# Side-chain replacements at the interface of a nanobody and a bacterial methyltransferase

The surface covered by the nanobody comprised one face of a helix, a neighbouring strand and a loop, and it offered hydrophobic side chains, accessible backbone groups and charges of both signs. It belonged to the demethylmenaquinone methyltransferase / 2-methoxy-6-polyprenyl-1,4-benzoquinol methylase of Bacillota. All complexes described here were computer models, and every outcome was predicted from them rather than measured.

Target sequence: MAELLMKNIKAIACDRLAVQSMDHMNNGAGCHHPARVLNGCEGKSDWDTGLNDSGDTWKEKVAAFFDHMAPGWDVRLVTNDAKINLILDSAGVKEHTVVLDVACGTGVLFPFFLERNAAHVIGVDISPQMALIAAQKHLDPRIEVICGDIETIPVRRLCDCCVIYNAFPHFEDPQRLIARLLQWLKPEGRLTIAHSMSLEALRRHHAGHARHISREMLSADEMAEMLAPWFTVDTKISDDEKYIVSGGRSTR

Starting nanobody: QVQLQESGGGLVQAGGSLRLSCAASGTDFRLSSMGWYRQAPGKERELVAGINAFGGTYYADSVKGRFTISRDNAKNTVYLQMNSLKPEDTAVYYCAVSVALNRLYGGEYDYWGQGTQVTVSS

Folding the sequences together gives this model.
């Protein structure tokens, strides 16, 4: 099948779909050119043509994009511990917590979950290269890493907390995602959607090279309205440094 | 649809050897963890050996030094080499797969084979 063939090609060669999505991941931030990241994939010019119209699904495009970005991701990664800890405070991550990290990337949050003595961490990422890095870096037996589509993988364990960190715009259908996450959450579970940058910066970031794998990010008020049928949103923060919307499941 | 087919079971005298095979289809074998479980009559099912996506392995204390788990990603196949077999190794052996890349022991496996009988006579 064409999908199986594309998966095999990605497993053997560098994923070239990210090169097609555009040359600049962060146009103003670091002048980091995707083609420079992919230097080891010398055939990018002969591969680039036509892949935007290949019939790939949204999910396949997201996976391919982040597969291309995965090499050197952690070297480029900038974290703010105080900001991350505020996000995790809002998420309710504490001792004995079972955490679902949706689109976990290379596992940037995993050390923070473990420092809070989470009982179990389930990291899910659709990118094989991101998930492989996360699993290789983080050997603690409390951490479980799944490469797959959060919408289709089996529910392994009901979770106290679900965190979507710096990833929400990459989900094609937010309502379908939320409906799926309700199956993962305990009746009193909490969902937190957060970003380490302002809404304005986030919209600018995703208007560029990643635009065909990103939806425009909702304001905190719009996000809270979307969650309201199933969650009591008690945290809405959207300022010049960060974005946090968090709520517990409604018992109504 | 994920399918697991075990083979290589049978009757063997104590001290003998068997090699179990499990061919997987319908899943991305390279991104999966595999395990061998066994269930003797009247006993609970137990994990015998596990292998993660990176080749890391786990063995139950009762089989350490006698059993070896391995995988061939090109053939989508996991193996259990069983040496120095004892009558207490008699059980139905099940292949299992987890969608988690780093599963070695404990926890839940997502898909299971039908099992293959291993009988060790004295």
């Amino acid at each position: 099948m064409a999908e199986l063939l594309m998966k095999n090609i990605k497993a053997i060669a560098c994923d070239r779909l990210a090169v097609q999505s555009m040359d600049h991941m962060n146009n103003g931030a670091g002048c980091h050119h995707p083609a420079r990241v992919l230097n080891g994939c010398e055939g990018k010019s002969d591969w680039d043509t036509g892949l935007n119209d290949s019939g790939d699904t949204w999910k396949e495009k997201v996976a391919a994009f982040f597969d291309h970005m995965a090499p050197g991701w952690d070297v480029r990664l900038v974290t703010n511990d105080a900001k991350i800890n505020l996000i995790l405070d809002s998420a309710g991550v504490k001792e004995h917590t079972v955490v679902l990290d949706v689109a976990c990337g290379t596992g940037v949050l995993f050390p923070f979950f473990l420092e809070r003595n989470a009982a179990h961490v389930i990291g899910v990422d659709i990118s094989p290269q991101m998930a492989l890095i996360a699993a290789q870096k983080h050997l603690d037996p409390r951490i479980e890493v799944i490469c797959g589509d959060i919408e289709t993988i089996p529910v392994r364990r009901l979770c106290d907390c679900c965190v979507i960190y710096n990833a929400f715009p990459h989900f094609e259908d937010p309502q379908r995602l939320i409906a799926r996450l309700l199956q993962w959450l305990k009746p009193e579970g909490r969902l937190t959607i957060a970003h380490s940058m302002s809404l304005e910066a986030l919209r600018r970031h995703h208007a560029g090279h990643a635009r065909h794998i990103s939806r425009e990010m909702l304001s905190a008020d719009e996000m809270a309205e979307m969650l309201a049928p199933w969650f009591t949103v008690d945290t809405k923060i959207s300022d010049d440094e960060k974005y946090i919307v968090s709520g517990g499941r409604s018992t109504r | 649809q994920v399918q697991l087919q075990e083979s290589g079971g049978g009757l063997v005298q104590a001290g003998g050897s068997l090699r179990l095979s499990c061919a997987a289809s319908g899943t991305d074998f390279r991104l999966s963890s595999m395990g061998w479980y066994r269930q003797a009559p009247g006993k609970e099912r137990e994990l015998v050996a596990g292998i993660n996506a990176f080749g890391g392995t786990y063995y139950a204390d009762s089989v350490k030094g006698r059993f070896t788990i391995s995988r061939d990603n090109a053939k989508n196949t996991v193996y259990l080499q069983m040496n120095s077999l004892k009558p207490e190794d008699t059980a139905v052996y099940y292949c299992a797969v987890s969608v988690a890349l780093n599963r070695l022991y404990g926890g839940e496996y997502d898909y299971w084979g039908q099992g293959t009988q291993v009988t060790v006579s004295s």

Residues were numbered sequentially along each chain, without an antibody scheme. In the starting model, binder Leu31 (CDR1) and Phe54 (CDR2) lay against the target helix around Leu132. CDR3 met the strand, where binder Leu101 and Asn102 hydrogen-bonded to the target backbone, and reached the loop, where binder Ser98, Glu108 and Asp110 engaged target Arg156. Each step was applied to the running best, initially this starting design.

1. Asparagine 102 to proline and aspartate 110 to glutamate, both in CDR3, were predicted to destabilize the complex severely and were discarded. The variant could not be placed reliably on the target. Asn102 had hydrogen-bonded to the backbone of target Ile143 and Val145, and Asp110 had formed a salt bridge with target Arg156. Proline, which donates no hydrogen bonds and constrains the chain, was the likelier cause, since glutamate preserved the charge.

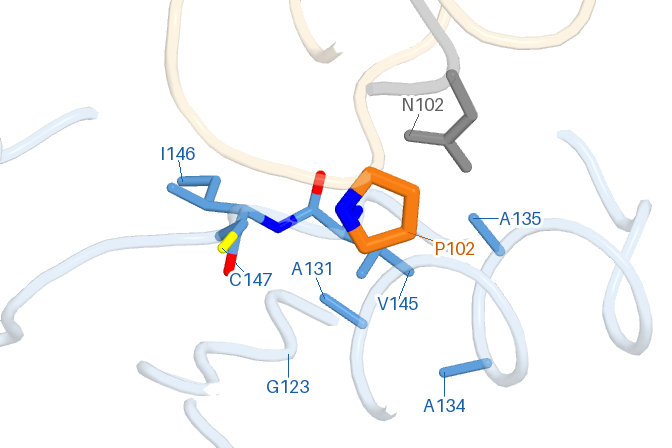
Asparagine 102 to proline, overlaid on the earlier pose, with the old side chain gray, the new one orange and target residues, including Ala135 and Val145, blue. Dashes in these pictures mark polar contacts in a single prediction; the discussion ignores those that don't recur across predictions.

2. With arginine 30 to leucine and leucine 31 to threonine in CDR1, the design underperformed in silico and was set aside. Leu30 gained a contact with target Ile12, where arginine had lacked a stable partner. Leu31, however, had rested on target Pro128, Leu132 and Cys147, and the smaller, more polar threonine reached only Cys147. The lost hydrophobic cover probably outweighed the gain.

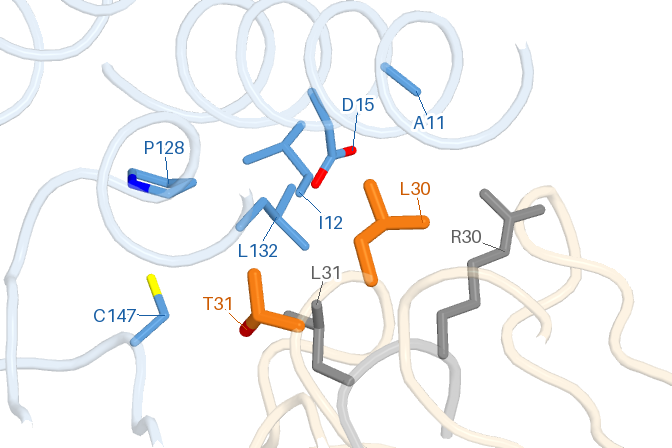
Arginine 30 to leucine and leucine 31 to threonine, with target Ile12, Pro128, Leu132 and Cys147.

3. Phenylalanine 54 to leucine in CDR2, with arginine 103 to tyrosine and aspartate 110 to glutamate in CDR3, outperformed the starting design in silico and gave a new running best. Leu54 kept target Ala135 and Gln136 but released Leu132. Tyr103 had no persistent contact, so a salt bridge with target Glu144 was lost, along with a positive charge close to target Arg156. The longer Glu110 kept its salt bridge to that arginine and also packed against it. Reduced repulsion and added packing were both plausible contributors.

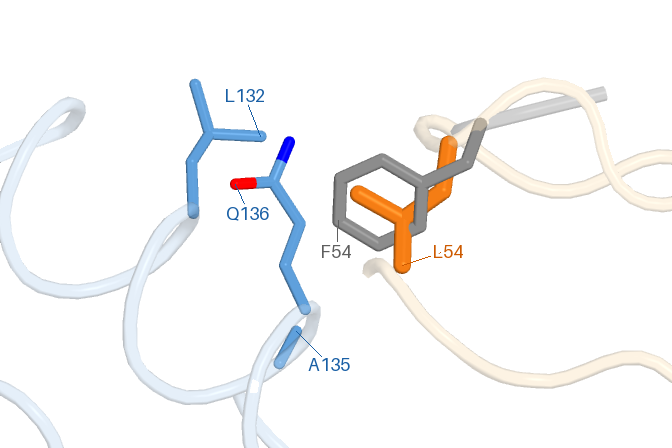
Phenylalanine 54 to leucine, with target Leu132, Ala135 and Gln136.

4. Alanine 100 to serine and glutamate 108 to aspartate, in CDR3, were predicted to stabilize the complex, and both were carried forward. The serine hydroxyl added a hydrogen bond to target Glu144. Asp108 retained the backbone hydrogen bond to target Arg156 and gained a salt bridge with target Arg157. Together these polar contacts apparently more than compensated for lost packing between binder Asn102 and target Val145.

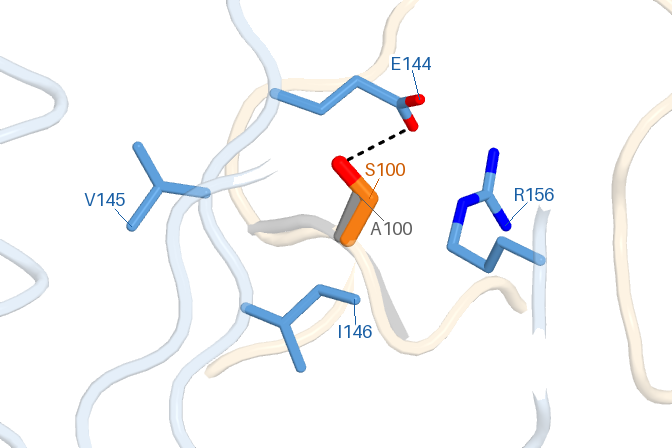
Alanine 100 to serine, with target Glu144, Val145, Ile146 and Arg156.

5. A variant carrying leucine 54 to arginine and asparagine 102 to serine greatly underperformed in silico and was dropped. No dependable binding geometry emerged, leaving only the earlier contacts as a guide. Arginine brought a charge to a position that had packed against target Ala135 and Gln136, and serine may have been too short to span the backbone of target Ile143 and Val145.

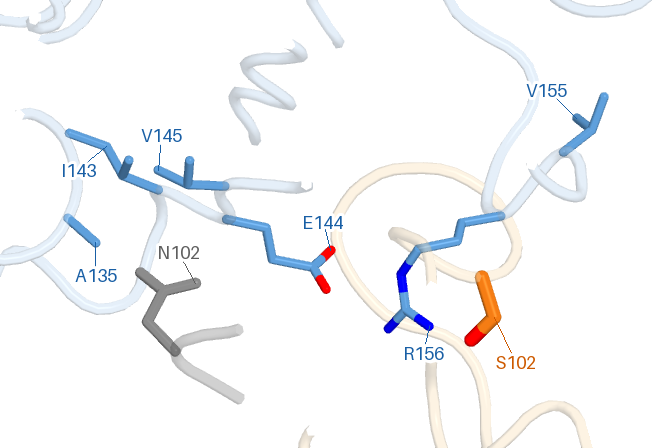
Asparagine 102 to serine, overlaid on the earlier pose, with target Ile143, Glu144 and Val145.

6. Valine 99 to proline, serine 100 to leucine and asparagine 102 to phenylalanine were predicted to destabilize the complex strongly, and none was kept. The binder's position became uncertain. Val99 had lain against target Ile146, Pro154 and Arg156, while Ser100 and Asn102 had hydrogen-bonded to the strand. The new side chains could supply no such bonds, and proline may also have distorted CDR3.

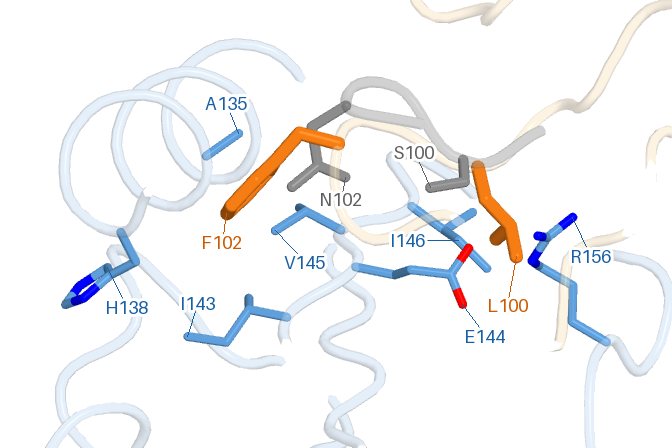
Serine 100 to leucine and asparagine 102 to phenylalanine, overlaid on the earlier pose, with target Ala135, Ile143, Glu144 and Val145.

7. Combining leucine 101 to valine, aspartate 108 to glutamate and tyrosine 111 to histidine in CDR3 gave a design that underperformed in silico, so the running best stood. Val101 preserved the main-chain hydrogen bond with target Val145 but no longer reached Ala131 on the helix. Glu108 lost the salt bridge with target Arg157, His111 lost a marginal contact with target Pro154, and binder Val99 parted from target Arg156. Any of these losses could have contributed.

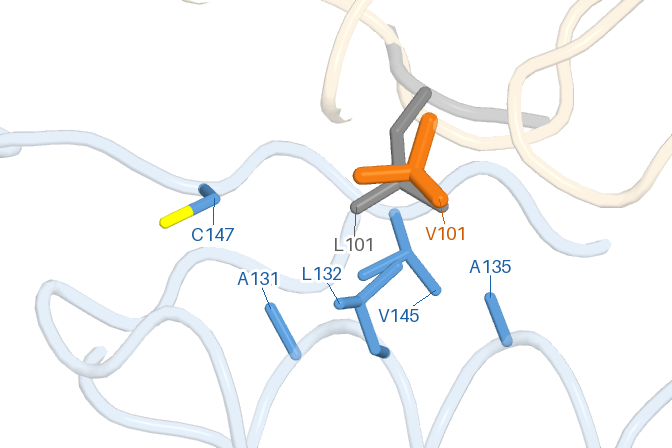
Leucine 101 to valine, with target Ala131, Leu132, Ala135 and Val145.

8. For leucine 101 to arginine and tyrosine 111 to glutamine, the prediction was a large destabilization, and the pair was rejected. Modelling gave no trustworthy arrangement of the two proteins. Leu101 had sat among target Ala131, Ala135 and Val145, a nonpolar setting poorly suited to a charged group. That mismatch seemed the stronger explanation, as Tyr111 had only grazed target Pro154.

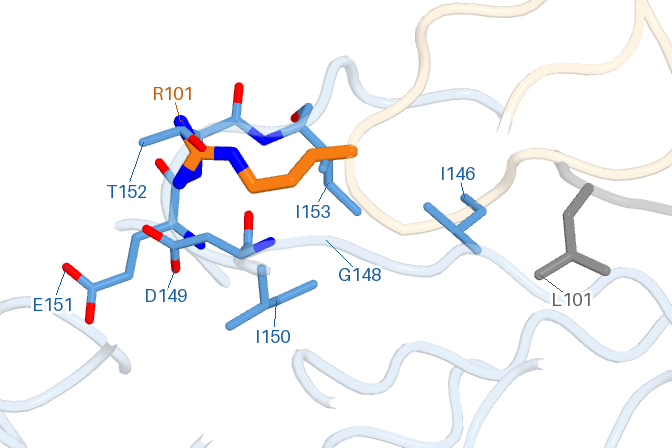
Leucine 101 to arginine, overlaid on the earlier pose, with target Ile146, Asp149, Glu151 and Ile153.

9. Tyrosine 103 to histidine with aspartate 108 to tyrosine underperformed the running best in silico and was not retained. His103 formed a hydrogen bond with target Glu144, which tyrosine had merely brushed. Tyr108 kept the backbone hydrogen bond to target Arg156 and packed against it, but a neutral ring could not replace the salt bridge with target Arg157. The lost charge pairing may have cost more than the new contacts returned.

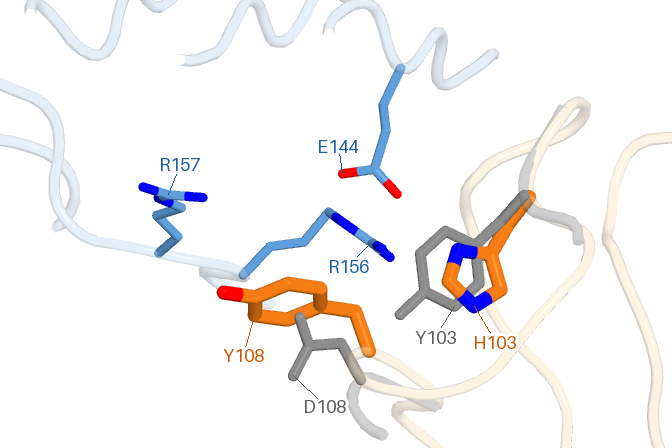
Tyrosine 103 to histidine and aspartate 108 to tyrosine, with target Glu144, Arg156 and Arg157.

10. Serine 98 to tyrosine and tyrosine 111 to leucine, near opposite ends of CDR3, were predicted to destabilize the complex greatly and were abandoned. The new contacts could not be assigned with confidence. Ser98 had hydrogen-bonded to target Arg156, around which several binder residues gathered, so an aromatic ring may have found no room. Position 111 had only a faint contact with target Pro154 to lose.

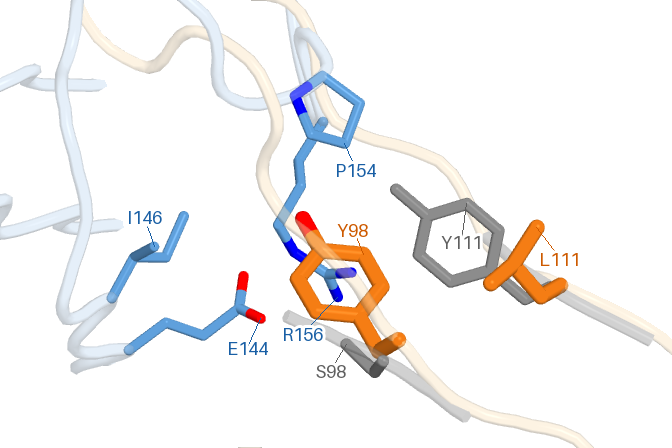
Serine 98 to tyrosine and tyrosine 111 to leucine, overlaid on the earlier pose, with target Ile146, Pro154 and Arg156.

11. After leucine 54 to valine, serine 100 to threonine and tyrosine 103 to arginine, the design underperformed in silico, leaving the running best unchanged. Val54 held the same helix contacts, and Thr100 added a hydrogen bond to target Arg156. Arg103 regained its salt bridge with target Glu144 but again placed a positive charge near Arg156. Meanwhile binder Val99 lost target Pro154 and Arg156, and binder Asn102 lost target Glu144, suggesting that repulsion and looser packing outweighed the added bonds.

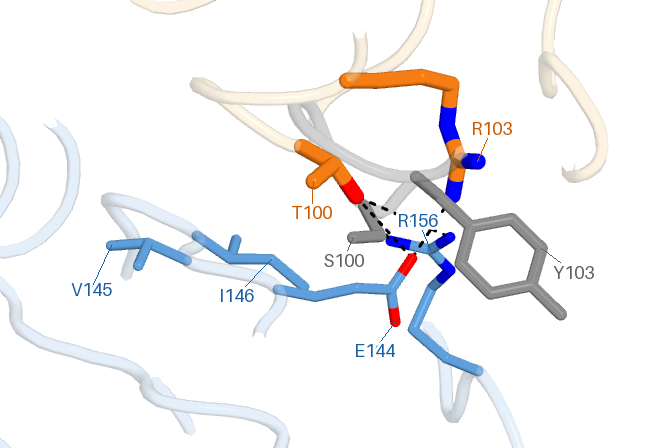
Serine 100 to threonine and tyrosine 103 to arginine, with target Glu144, Ile146 and Arg156.

12. Leucine 54 to isoleucine, valine 99 to leucine and asparagine 102 to glutamine underperformed by a wide margin in silico and were discarded. Ile54 kept the helix contacts, Leu99 lost target Arg156, and binder Leu101 gained target Ile146. Gln102, longer by one methylene, packed against target Val145 and still bonded to its backbone, but no longer to that of Ile143. The strand may therefore have required the exact reach of asparagine, although this replacement was not tested alone.

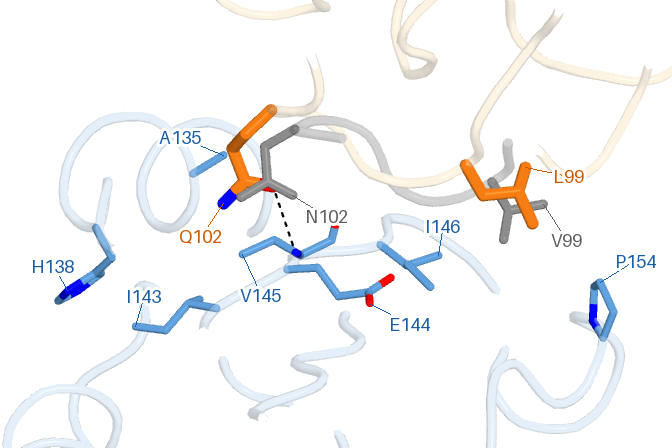
Valine 99 to leucine and asparagine 102 to glutamine, with target Ile143, Val145, Ile146 and Pro154.

13. Methionine 34 to serine in CDR1 and glycine 106 to proline in CDR3 were predicted to stabilize the complex and entered the running best. Neither position touched the target consistently before or after, and binder Leu31 lost its contact with target Cys147, so the contacts did not explain the gain. Stiffening of CDR3 by proline or altered packing beneath CDR1 remained conjectures.

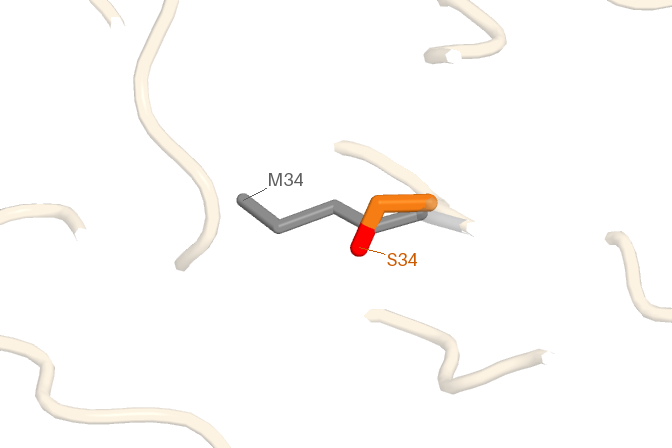
Methionine 34 to serine, with the old binder overlaid on the new pose and no target residue near enough to be drawn.

14. Serine 100 to alanine and aspartate 108 to glutamate left the predicted stability essentially unchanged and were not adopted. Ala100 kept target Glu144 but lost Arg156, while Glu108 exchanged its bonds to target Arg156 and Arg157 for glancing contacts. This reversed step 4 at no evident cost, which the contacts did not fully explain. Ser100 had already lost its hydrogen bond to Glu144 in the running best, so the pair's value perhaps depended on the surrounding loop.

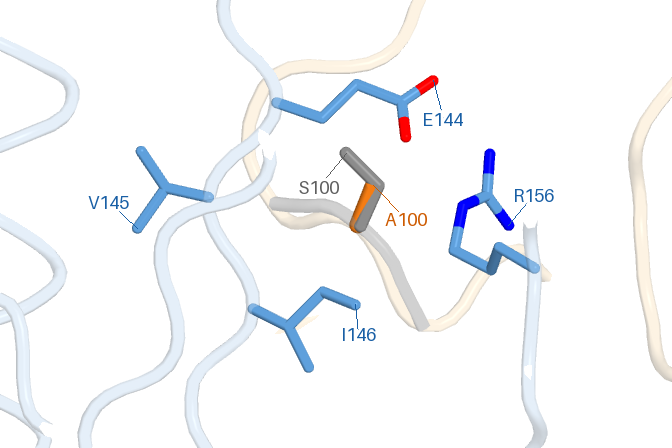
Serine 100 to alanine, with target Glu144, Val145, Ile146 and Arg156.

15. Arginine 30 to tyrosine, alanine 53 to valine and tyrosine 103 to phenylalanine, one in each CDR, were predicted to destabilize the complex severely and were dropped. Val53 gained packing with target Leu132, while Tyr30 found no lasting partner. Phe103, lacking the hydroxyl, only skimmed target Glu144 and Arg156, whereas tyrosine had by then settled against Glu144. Binder Ser100 and Asn102 lost packing with Arg156 and Glu144 respectively, and binder Asp108 lost its backbone hydrogen bond, which suggested a general loosening of CDR3.

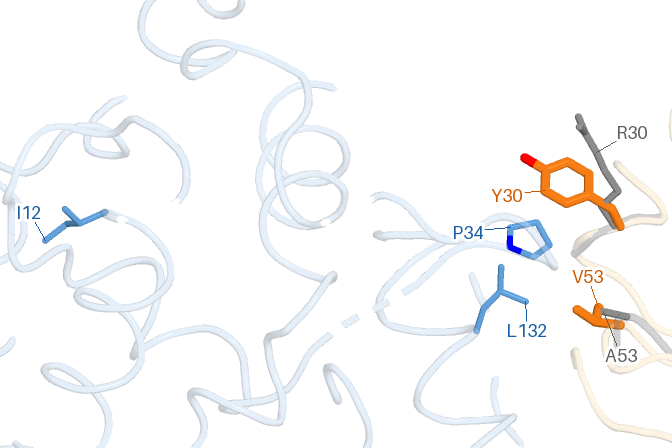
Arginine 30 to tyrosine and alanine 53 to valine, with target Ile12, Pro34 and Leu132.

16. With leucine 54 to phenylalanine and tyrosine 103 to arginine, the design heavily underperformed in silico and was rejected. Phe54 recovered target Leu132, and Arg103 its salt bridge with target Glu144, again at the price of a like charge near target Arg156. Binder Ser100 lost contact with Arg156, and binder Asn102 with Glu144. The resemblance to step 11 implicated Arg103, although position 54 changed on both occasions.

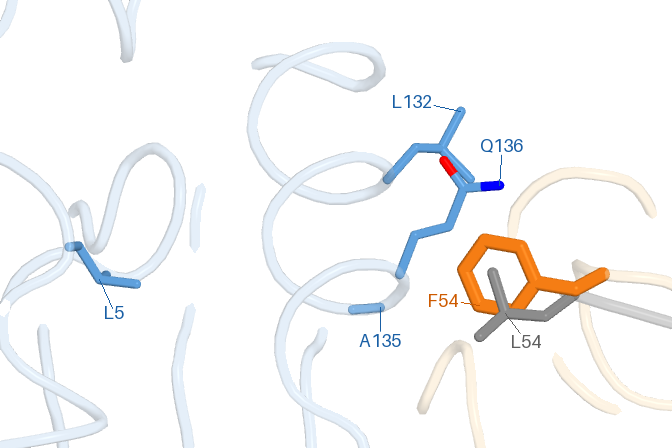
Leucine 54 to phenylalanine, with target Leu5, Leu132, Ala135 and Gln136.

The best design overall was that of step 13, which far outperformed the start in silico and had a confidently modelled interface. It carried Ser34, Leu54, Ser100, Tyr103, Pro106, Asp108 and Glu110.

Final nanobody: QVQLQESGGGLVQAGGSLRLSCAASGTDFRLSSSGWYRQAPGKERELVAGINALGGTYYADSVKGRFTISRDNAKNTVYLQMNSLKPEDTAVYYCAVSVSLNYLYPGDYEYWGQGTQVTVSS

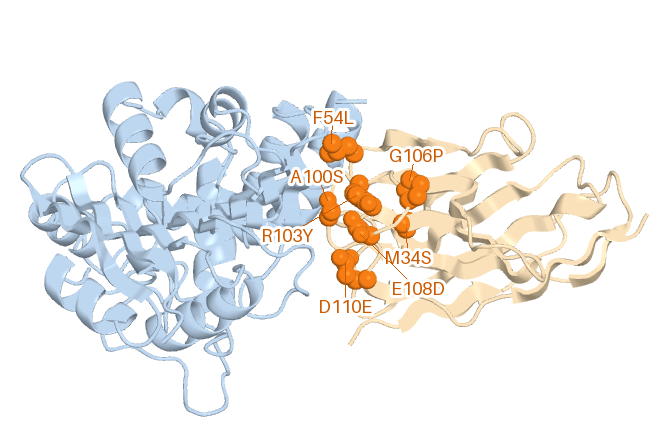
The whole final complex, with the target pale blue, the binder pale orange and side chains differing from the start as orange spheres.

The predictions favored a binder whose CDR3 fitted closely against the target strand, although replacements were always made in groups and individual roles were inferred. At the centre, leucine at binder position 101 filled the nonpolar space between helix and strand, and asparagine at 102 bonded to the backbone of target Ile143 and Val145. Leucines at 31 and 54 covered the helix, and valine at 99 lay between strand and loop. The target's basic loop was matched by a small hydrogen-bonding residue at 98 and acidic residues at 108 and 110. In the final background, alanine at 100 with glutamate at 108 served about as well as serine with aspartate. The predictions disfavored every variant that replaced Asn102, as well as those with a shorter side chain at 31 or 101, a charge at 101, a bulky ring at 98, or an arginine at 103 beside target Arg156.